Designing a minibinder against the ADF-H domain of yeast twinfilin-1

The binder covers one face of a helix, together with nearby loops, on an ADF-H domain of twinfilin-1 from Saccharomyces cerevisiae. This surface mixes nonpolar, polar and charged side chains, and the 64-residue minibinder meets it mainly with its first and third helices.

Target sequence: SGIVAEQALLHSLNENLSADGIVIIIAKISPDSTSVHQTQVARSFEELVQLASQEREPLYIFYKPEGLDKYFFVSFIPDGSPVRSRMLYASTKNTLARQVGSNSLSTEQPLITDAQDLVDLKNFDSAR

Starting binder: DANMTSLEILLLIFRQYRRHFTGDELRAFNAVVARLRAEGPDDDLDEPGFGVVLKVMKRVAAQQ

Co-folded model of the target and the binder:
């Protein structure tokens, strides 16, 4: 698709890549479907799961574990969310990954449809 | 594109994953496409239509 990552999102991901602790950056496709922008930063996994459990639309999640200098790029496409939104996020995820850059991303790019399964990201730390 | 129809988005996803579809999945996908072309390619895609491609996407993600 022609949807592009906003420079503020790319800048935020780059700035946080060297952080010592966990980073969880949440991004969404803009309402006019032209860009992807950062909407939130979760302070913990518990907060991420809580936010995702209340979400009625898809999200992109960039999760950097403690001690790692790469993000796991997670597509959260919840069951019951609007089908067109789910399709738009599904079609855009690979384009967004390319725009962020393979040097910043793990090759593991999970697709999650149930917010409770986000807890499994705790197992995504070193050599994954 | 911002104004892509449901059919256009669906075909874009299919192009990204086509090598991973089984024969049964291809038949199901083709039925969805035929319905959208007959009824209109806009925003009326239902759960079963998206479900076909989502199943393939989830399987590919699990194989990483």
């Amino acid at each position: 698709s022609g949807i592009v990552a906003e420079q503020a999102l790319l800048h935020s991901l780059n700035e946080n890549l060297s952080a010592d602790g966990i980073v969880i950056i949440i991004a969404k496709i803009s309402p006019d479907s032209t860009s992807v922008h950062q909407t939130q930063v979760a302070r913990s996994f518990e907060e991420l799961v809580q936010l995702a459990s209340q979400e009625r639309e898809p999200l992109y999640i960039f999760y950097k574990p403690e001690g790692l200098d790469k993000y796991f790029f997670v597509s959260f496409i919840p069951d019951g969310s609007p089908v067109r939104s789910r399709m738009l996020y599904a079609s855009t995820k690979n384009t967004l990954a390319r725009q962020v850059g393979s040097n910043s991303l793990s090759t593991e790019q999970p697709l999650i449809t149930d917010a409770q399964d986000l807890v499994d990201l705790k197992n995504f730390d070193s050599a994954r | 594109d911002a104004n892509m129809t449901s059919l256009e988005i669906l075909l874009l996803i299919f192009r990204q994953y086509r090598r991973h579809f089984t024969g049964d999945e291809l038949r199901a996908f083709n039925a969805v496409v035929a319905r959208l072309r007959a009824e209109g390619p806009d925003d009326d895609l239902d759960e079963p239509g998206f479900g076909v491609v989502l199943k393939v996407m989830k399987r590919v993600a699990a194989q990483q």

Every structure and binding outcome here comes from computational prediction, not measurement. Each mutant is compared with its parent, the best design up to that point.

What happens with Ser6 to Asp, where the binder's first helix only grazes the target's Arg84 and Met87? The mutant is a much better predicted binder and becomes the parent. Asp6 forms a salt bridge with Arg84 and rests against Met87. Pairing a negative side chain with the positive arginine probably explains the gain.

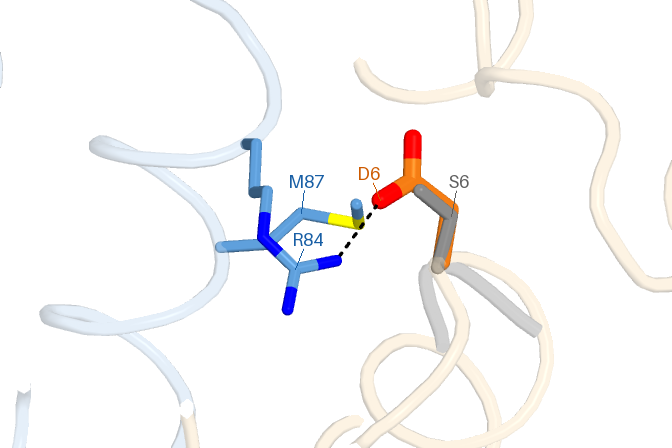
Ser6 to Asp, with the old side chain in gray, the new one in orange, and target Arg84 and Met87 in blue. The close-ups each come from a single predicted structure, whose polar contacts are dashed; the text counts only contacts that most of the models share.

How does Leu54 to Lys fare, at a third-helix position that brushes the target's Asp79, Leu111 and Thr113? It gives a much poorer predicted binder and is dropped. No reliable binding arrangement emerges, so the new contacts are unknown, but a charge may be unwelcome beside nonpolar Leu111.

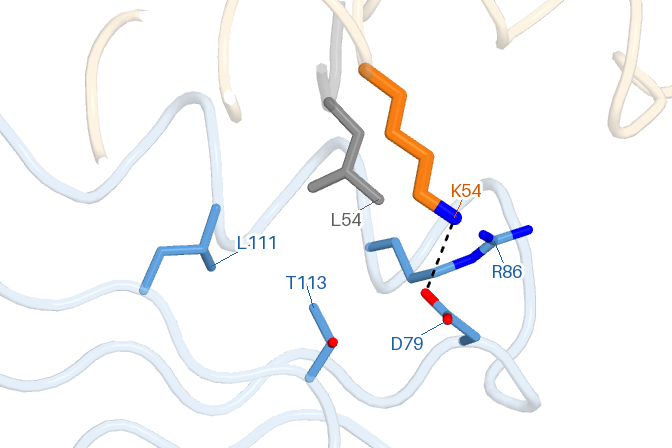
Leu54 to Lys, with target Asp79, Arg86, Leu111 and Thr113.

What about Asp6 to Ser, Ile9 to Leu and Leu45 to Glu together? In the parent, Asp6 pairs with target Arg84, Ile9 touches target Leu88, and Leu45 touches target Val83, while all three meet Met87. This is a much poorer predicted binder, and the parent stays. The Arg84 salt bridge disappears, Glu45 holds no steady contact, and binder Glu47 loses its bridge to target Arg86. These losses plausibly add up, although the substitutions cannot be judged separately here.

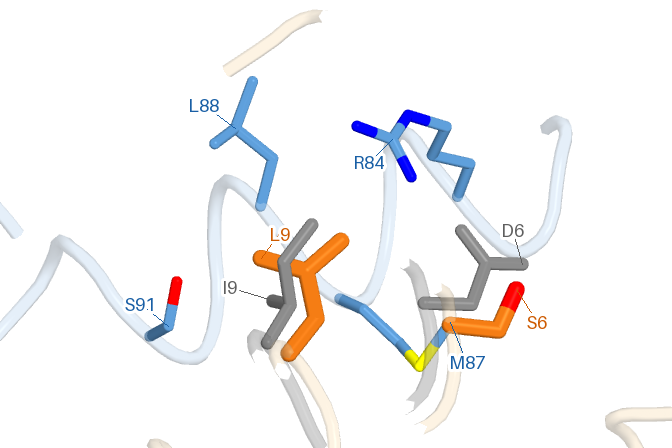
Ile9 to Leu and Asp6 to Ser, with target Arg84, Met87, Leu88 and Ser91.

What follows from Glu47 to Ser, replacing the binder's salt-bridge partner for target Arg86? The result is a much poorer predicted binder, which is set aside. Ser47 makes no lasting target contact, suggesting that this position needs the reach or charge of glutamate.

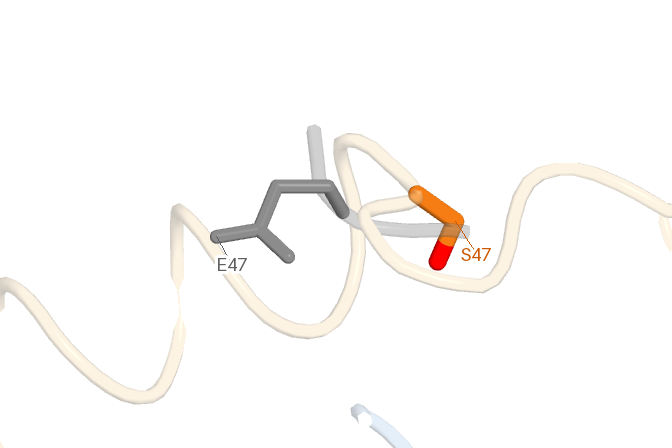
Glu47 to Ser, with the old binder laid onto the new pose and no target residue near enough to draw.

How does Leu54 to Ser do, in place of the leucine that skims target Asp79, Leu111 and Thr113? The mutant is a poorer predicted binder, so leucine remains. Ser54 has no steady contact, and binder Gln64 loses its hold on target Glu108 and Gln109. Together with the lysine result, this suggests that a nonpolar side chain helps here even when its contact is light.

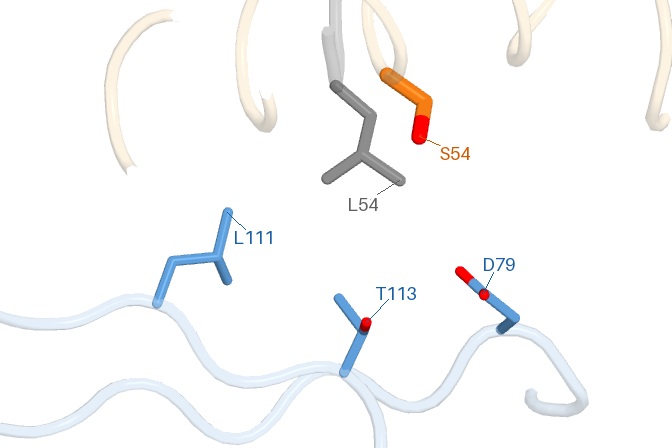
Leu54 to Ser, with target Asp79, Leu111 and Thr113.

What does Gln16 to Val do, given that the glutamine hydrogen-bonds to the target's Asn94 and the backbone of Ser91? It makes a much poorer predicted binder and is discarded. The mutant cannot be placed on the target with confidence. Valine lacks those hydrogen-bonding groups, and its short side chain, branched next to the backbone, may also suit this helix badly.

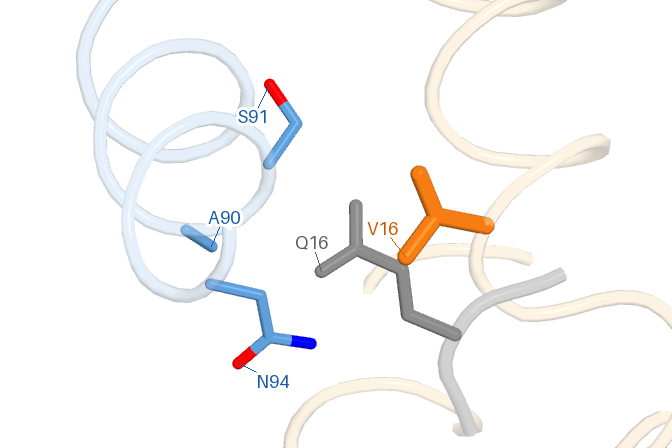
Gln16 to Val, with target Ala90, Ser91 and Asn94.

What comes of combining Arg18 to Glu, Asp44 to Glu and Asp46 to Tyr? Of the old residues, only Asp46 reaches the target, grazing Val83. The combination is a slightly better predicted binder, and all three substitutions are carried forward. Tyr46 lies against target Val83 and Met87, which binder Leu45 now leaves, and binder Tyr17 gains a hydrogen bond to target Asn94. Neither new glutamate makes steady contact. The aromatic ring may cover the nonpolar patch well, but its contribution is not isolated.

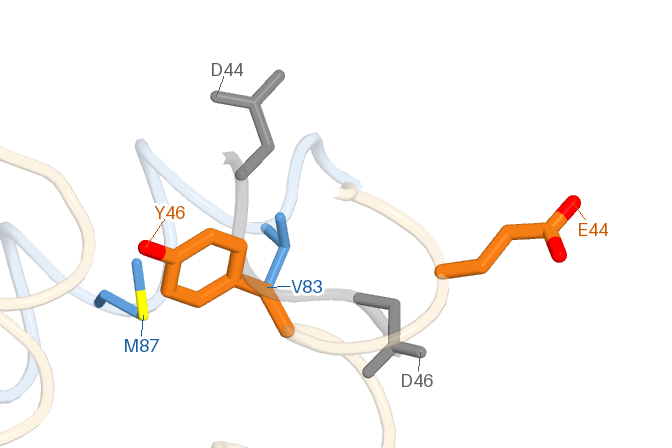
Asp46 to Tyr and Asp44 to Glu, with target Val83 and Met87.

What is the effect of Leu12 to Gln, where the leucine rests against target Ser1? The mutant is about as good a predicted binder as the parent, which is kept. Gln12 only brushes target Ser91, so this position seems to contribute little.

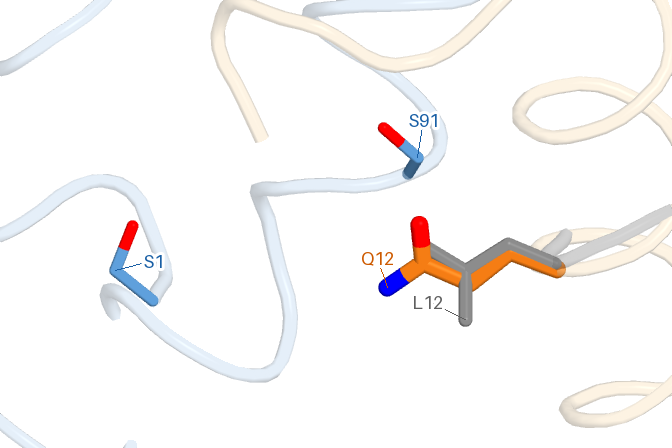
Leu12 to Gln, with target Ser1 and Ser91.

How do Asp6 to Trp, Ile13 to Tyr and Glu47 to Trp fare together? The two acids pair with target Arg84 and Arg86, while Ile13 sits against target Met87, Ala90 and Ser91. A much poorer predicted binder results, and it is dropped. There is no trustworthy pose to inspect. Removing both salt bridges and crowding the interface with large rings are both possible causes.

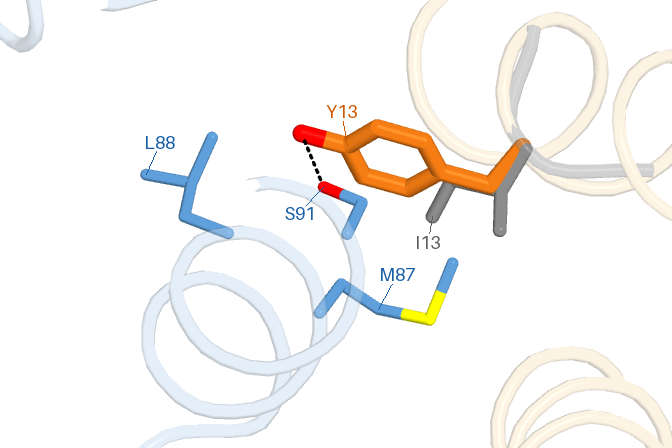
Ile13 to Tyr, with the old binder laid onto the new pose beside target Met87, Leu88 and Ser91.

What about Leu10 to His, at a position lying against target Met87? This mutant is a much poorer predicted binder, so Leu10 stays. Histidine still touches Met87, although binder Tyr17 loses its hydrogen bond to target Asn94. The more polar ring is probably a worse match for methionine than leucine is.

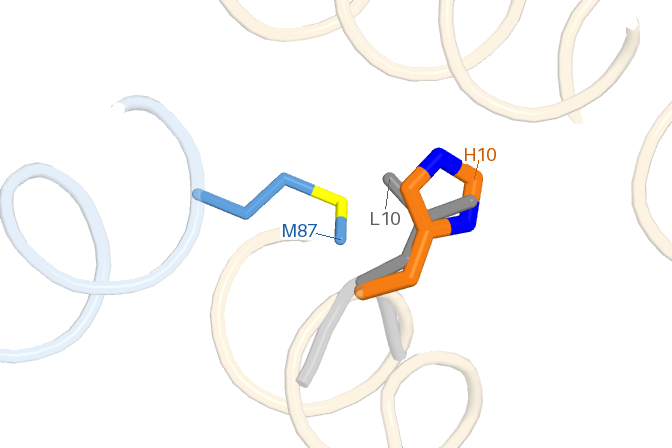
Leu10 to His, with target Met87.

What happens with Ala2 to Asp, in a binder loop that lightly meets target Asp32, Ser33 and Arg84? Predicted binding is essentially unchanged, and the substitution is not kept. Asp2 does form a salt bridge with Arg84, but it may add little because binder Asp6 already pairs with that arginine in the parent.

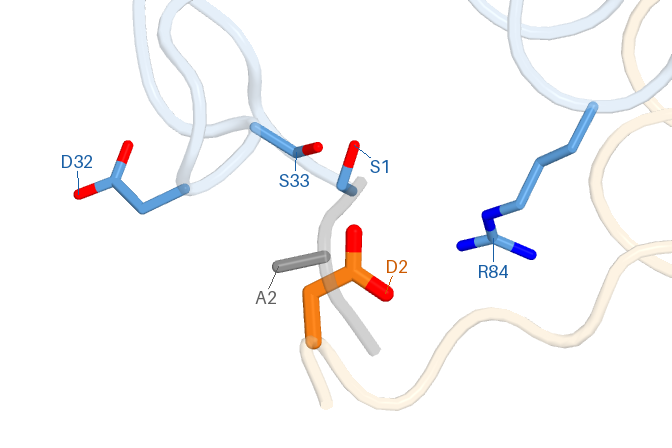
Ala2 to Asp, with target Ser1, Asp32, Ser33 and Arg84.

What do Ile9 to Leu, Ile13 to Val and Leu26 to Arg do together? Ile9 touches target Met87 and Leu88, Ile13 touches Met87, Ala90 and Ser91, and Leu26 has no steady contact. The mutant is a comparable predicted binder, and the parent stands. Leu9 adds contact with target Arg84, Val13 gives up Met87, and Arg26 stays off the interface. Modest reshaping of these nonpolar contacts appears tolerable.

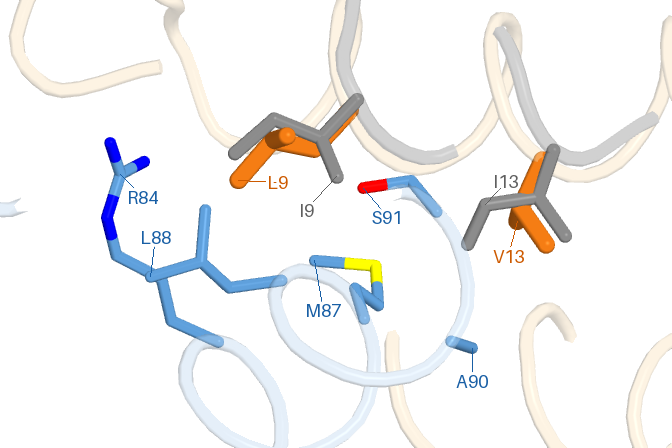
Ile9 to Leu and Ile13 to Val, with target Arg84, Met87, Leu88, Ala90 and Ser91.

How does Pro48 to Arg fare, at a third-helix position with no steady target contact? It yields a slightly better predicted binder, which becomes the parent. Arg48 makes no steady contact either, so the contacts do not explain the gain. Replacing proline might stabilize the helix.

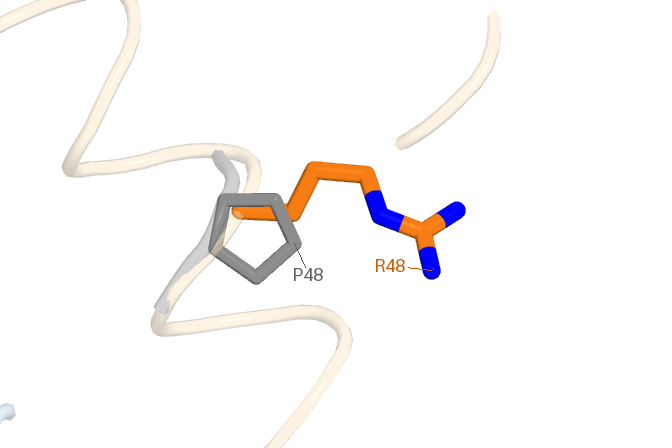
Pro48 to Arg, with no target residue near enough to draw.

What follows from Lys58 to Tyr, where the lysine touches and hydrogen-bonds to target Thr113? The mutant is a poorer predicted binder and is left behind. Tyr58 keeps both interactions and also reaches target Leu111, while binder Leu54 loses that contact. The ring may displace a more useful neighbor.

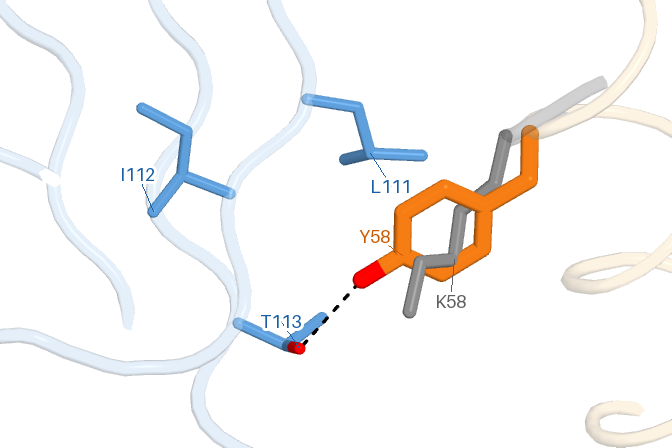
Lys58 to Tyr, with target Leu111, Ile112 and Thr113.

What about Leu10 to Tyr, Phe50 to Val and Gln64 to Tyr? On the target, Leu10 meets Met87, Phe50 spans Val83, Arg86, Met87 and Ala90, and Gln64 hydrogen-bonds to the backbone of Gln109. Together they give a poorer predicted binder, and none is kept. Tyr10 still meets Met87, Val50 reaches only Arg86 and Met87, and Tyr64 trades the hydrogen bond for contact with target Glu108. Reduced coverage may matter, but any of the three could be responsible.

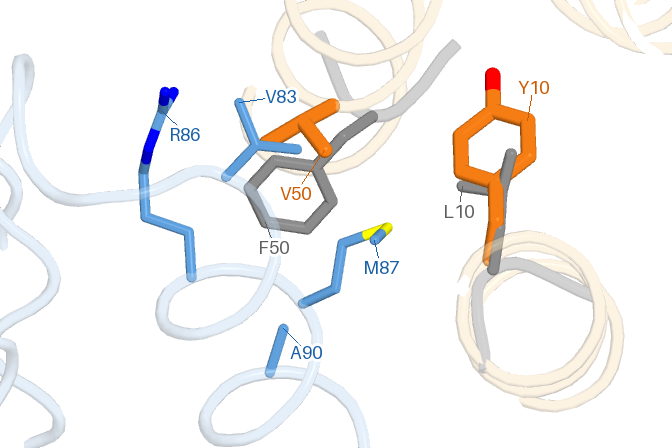
Phe50 to Val and Leu10 to Tyr, with target Val83, Arg86, Met87 and Ala90.

What comes of Leu12 to Ala, Ile13 to Leu and Pro41 to Asp? In this parent Leu12 skims target Ser91, Ile13 lies against Met87, Ala90 and Ser91, and Pro41 has no steady contact. The mutant is neither a better nor a poorer predicted binder, so the parent remains. Leu13 keeps Ala90 and Ser91, while Ala12 and Asp41 make no lasting contact. Position 13 again seems to accept a similar nonpolar residue.

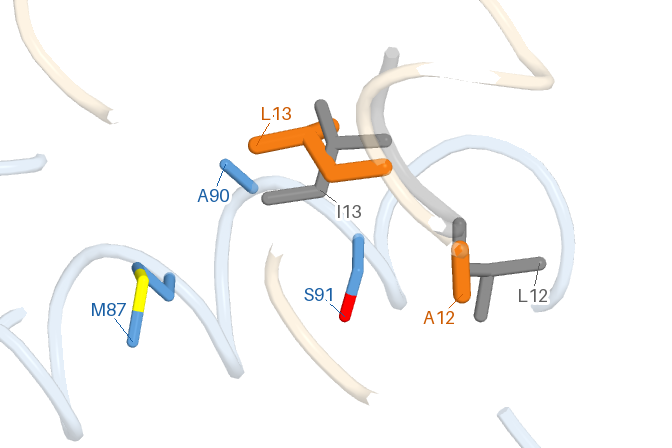
Ile13 to Leu and Leu12 to Ala, with target Met87, Ala90 and Ser91.

How does Gln16 to Leu do, replacing the hydrogen-bond partner of target Ser91 and Asn94? It is a slightly poorer predicted binder and is not adopted. Leu16 only grazes those residues, and binder Tyr17 also loses its bond to Asn94. Since valine costs much more, the hydrogen bonds seem modestly helpful, with side-chain shape or helix preference probably mattering too.

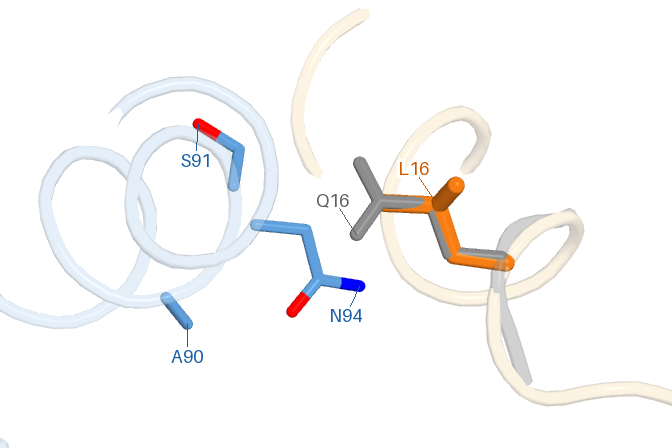
Gln16 to Leu, with target Ala90, Ser91 and Asn94.

The best design overall carries Ser6 to Asp, Arg18 to Glu, Asp44 to Glu, Asp46 to Tyr and Pro48 to Arg. It is a much better predicted binder than the start, with a confidently modelled interface.

Final binder: DANMTDLEILLLIFRQYERHFTGDELRAFNAVVARLRAEGPDDELYERGFGVVLKVMKRVAAQQ

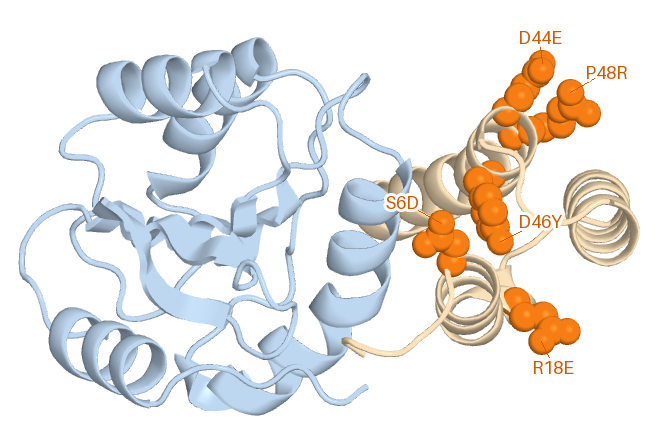
The final complex, with the target in pale blue, the binder in pale orange, and side chains that differ from the start as orange spheres.

The predictions favor nonpolar cover over the target helix around Met87, supplied by binder Ile9, Leu10, Ile13, Tyr46 and Phe50, with some freedom among similar residues at 9 and 13. They also favor acids beside the target's arginines. Binder Glu47 pairs with Arg86, and Asp6 sits against Arg84, although its earlier salt bridge is not seen in the final model. At the edges, they prefer glutamine at binder position 16 for target Ser91 and Asn94, leucine at 54 by target Leu111, and lysine at 58 by target Thr113.

They disfavor removing either acid, putting histidine at 10 or valine at 16, making 54 polar or charged, and placing tyrosine at 58. An added contact or salt bridge does not by itself make a better predicted binder.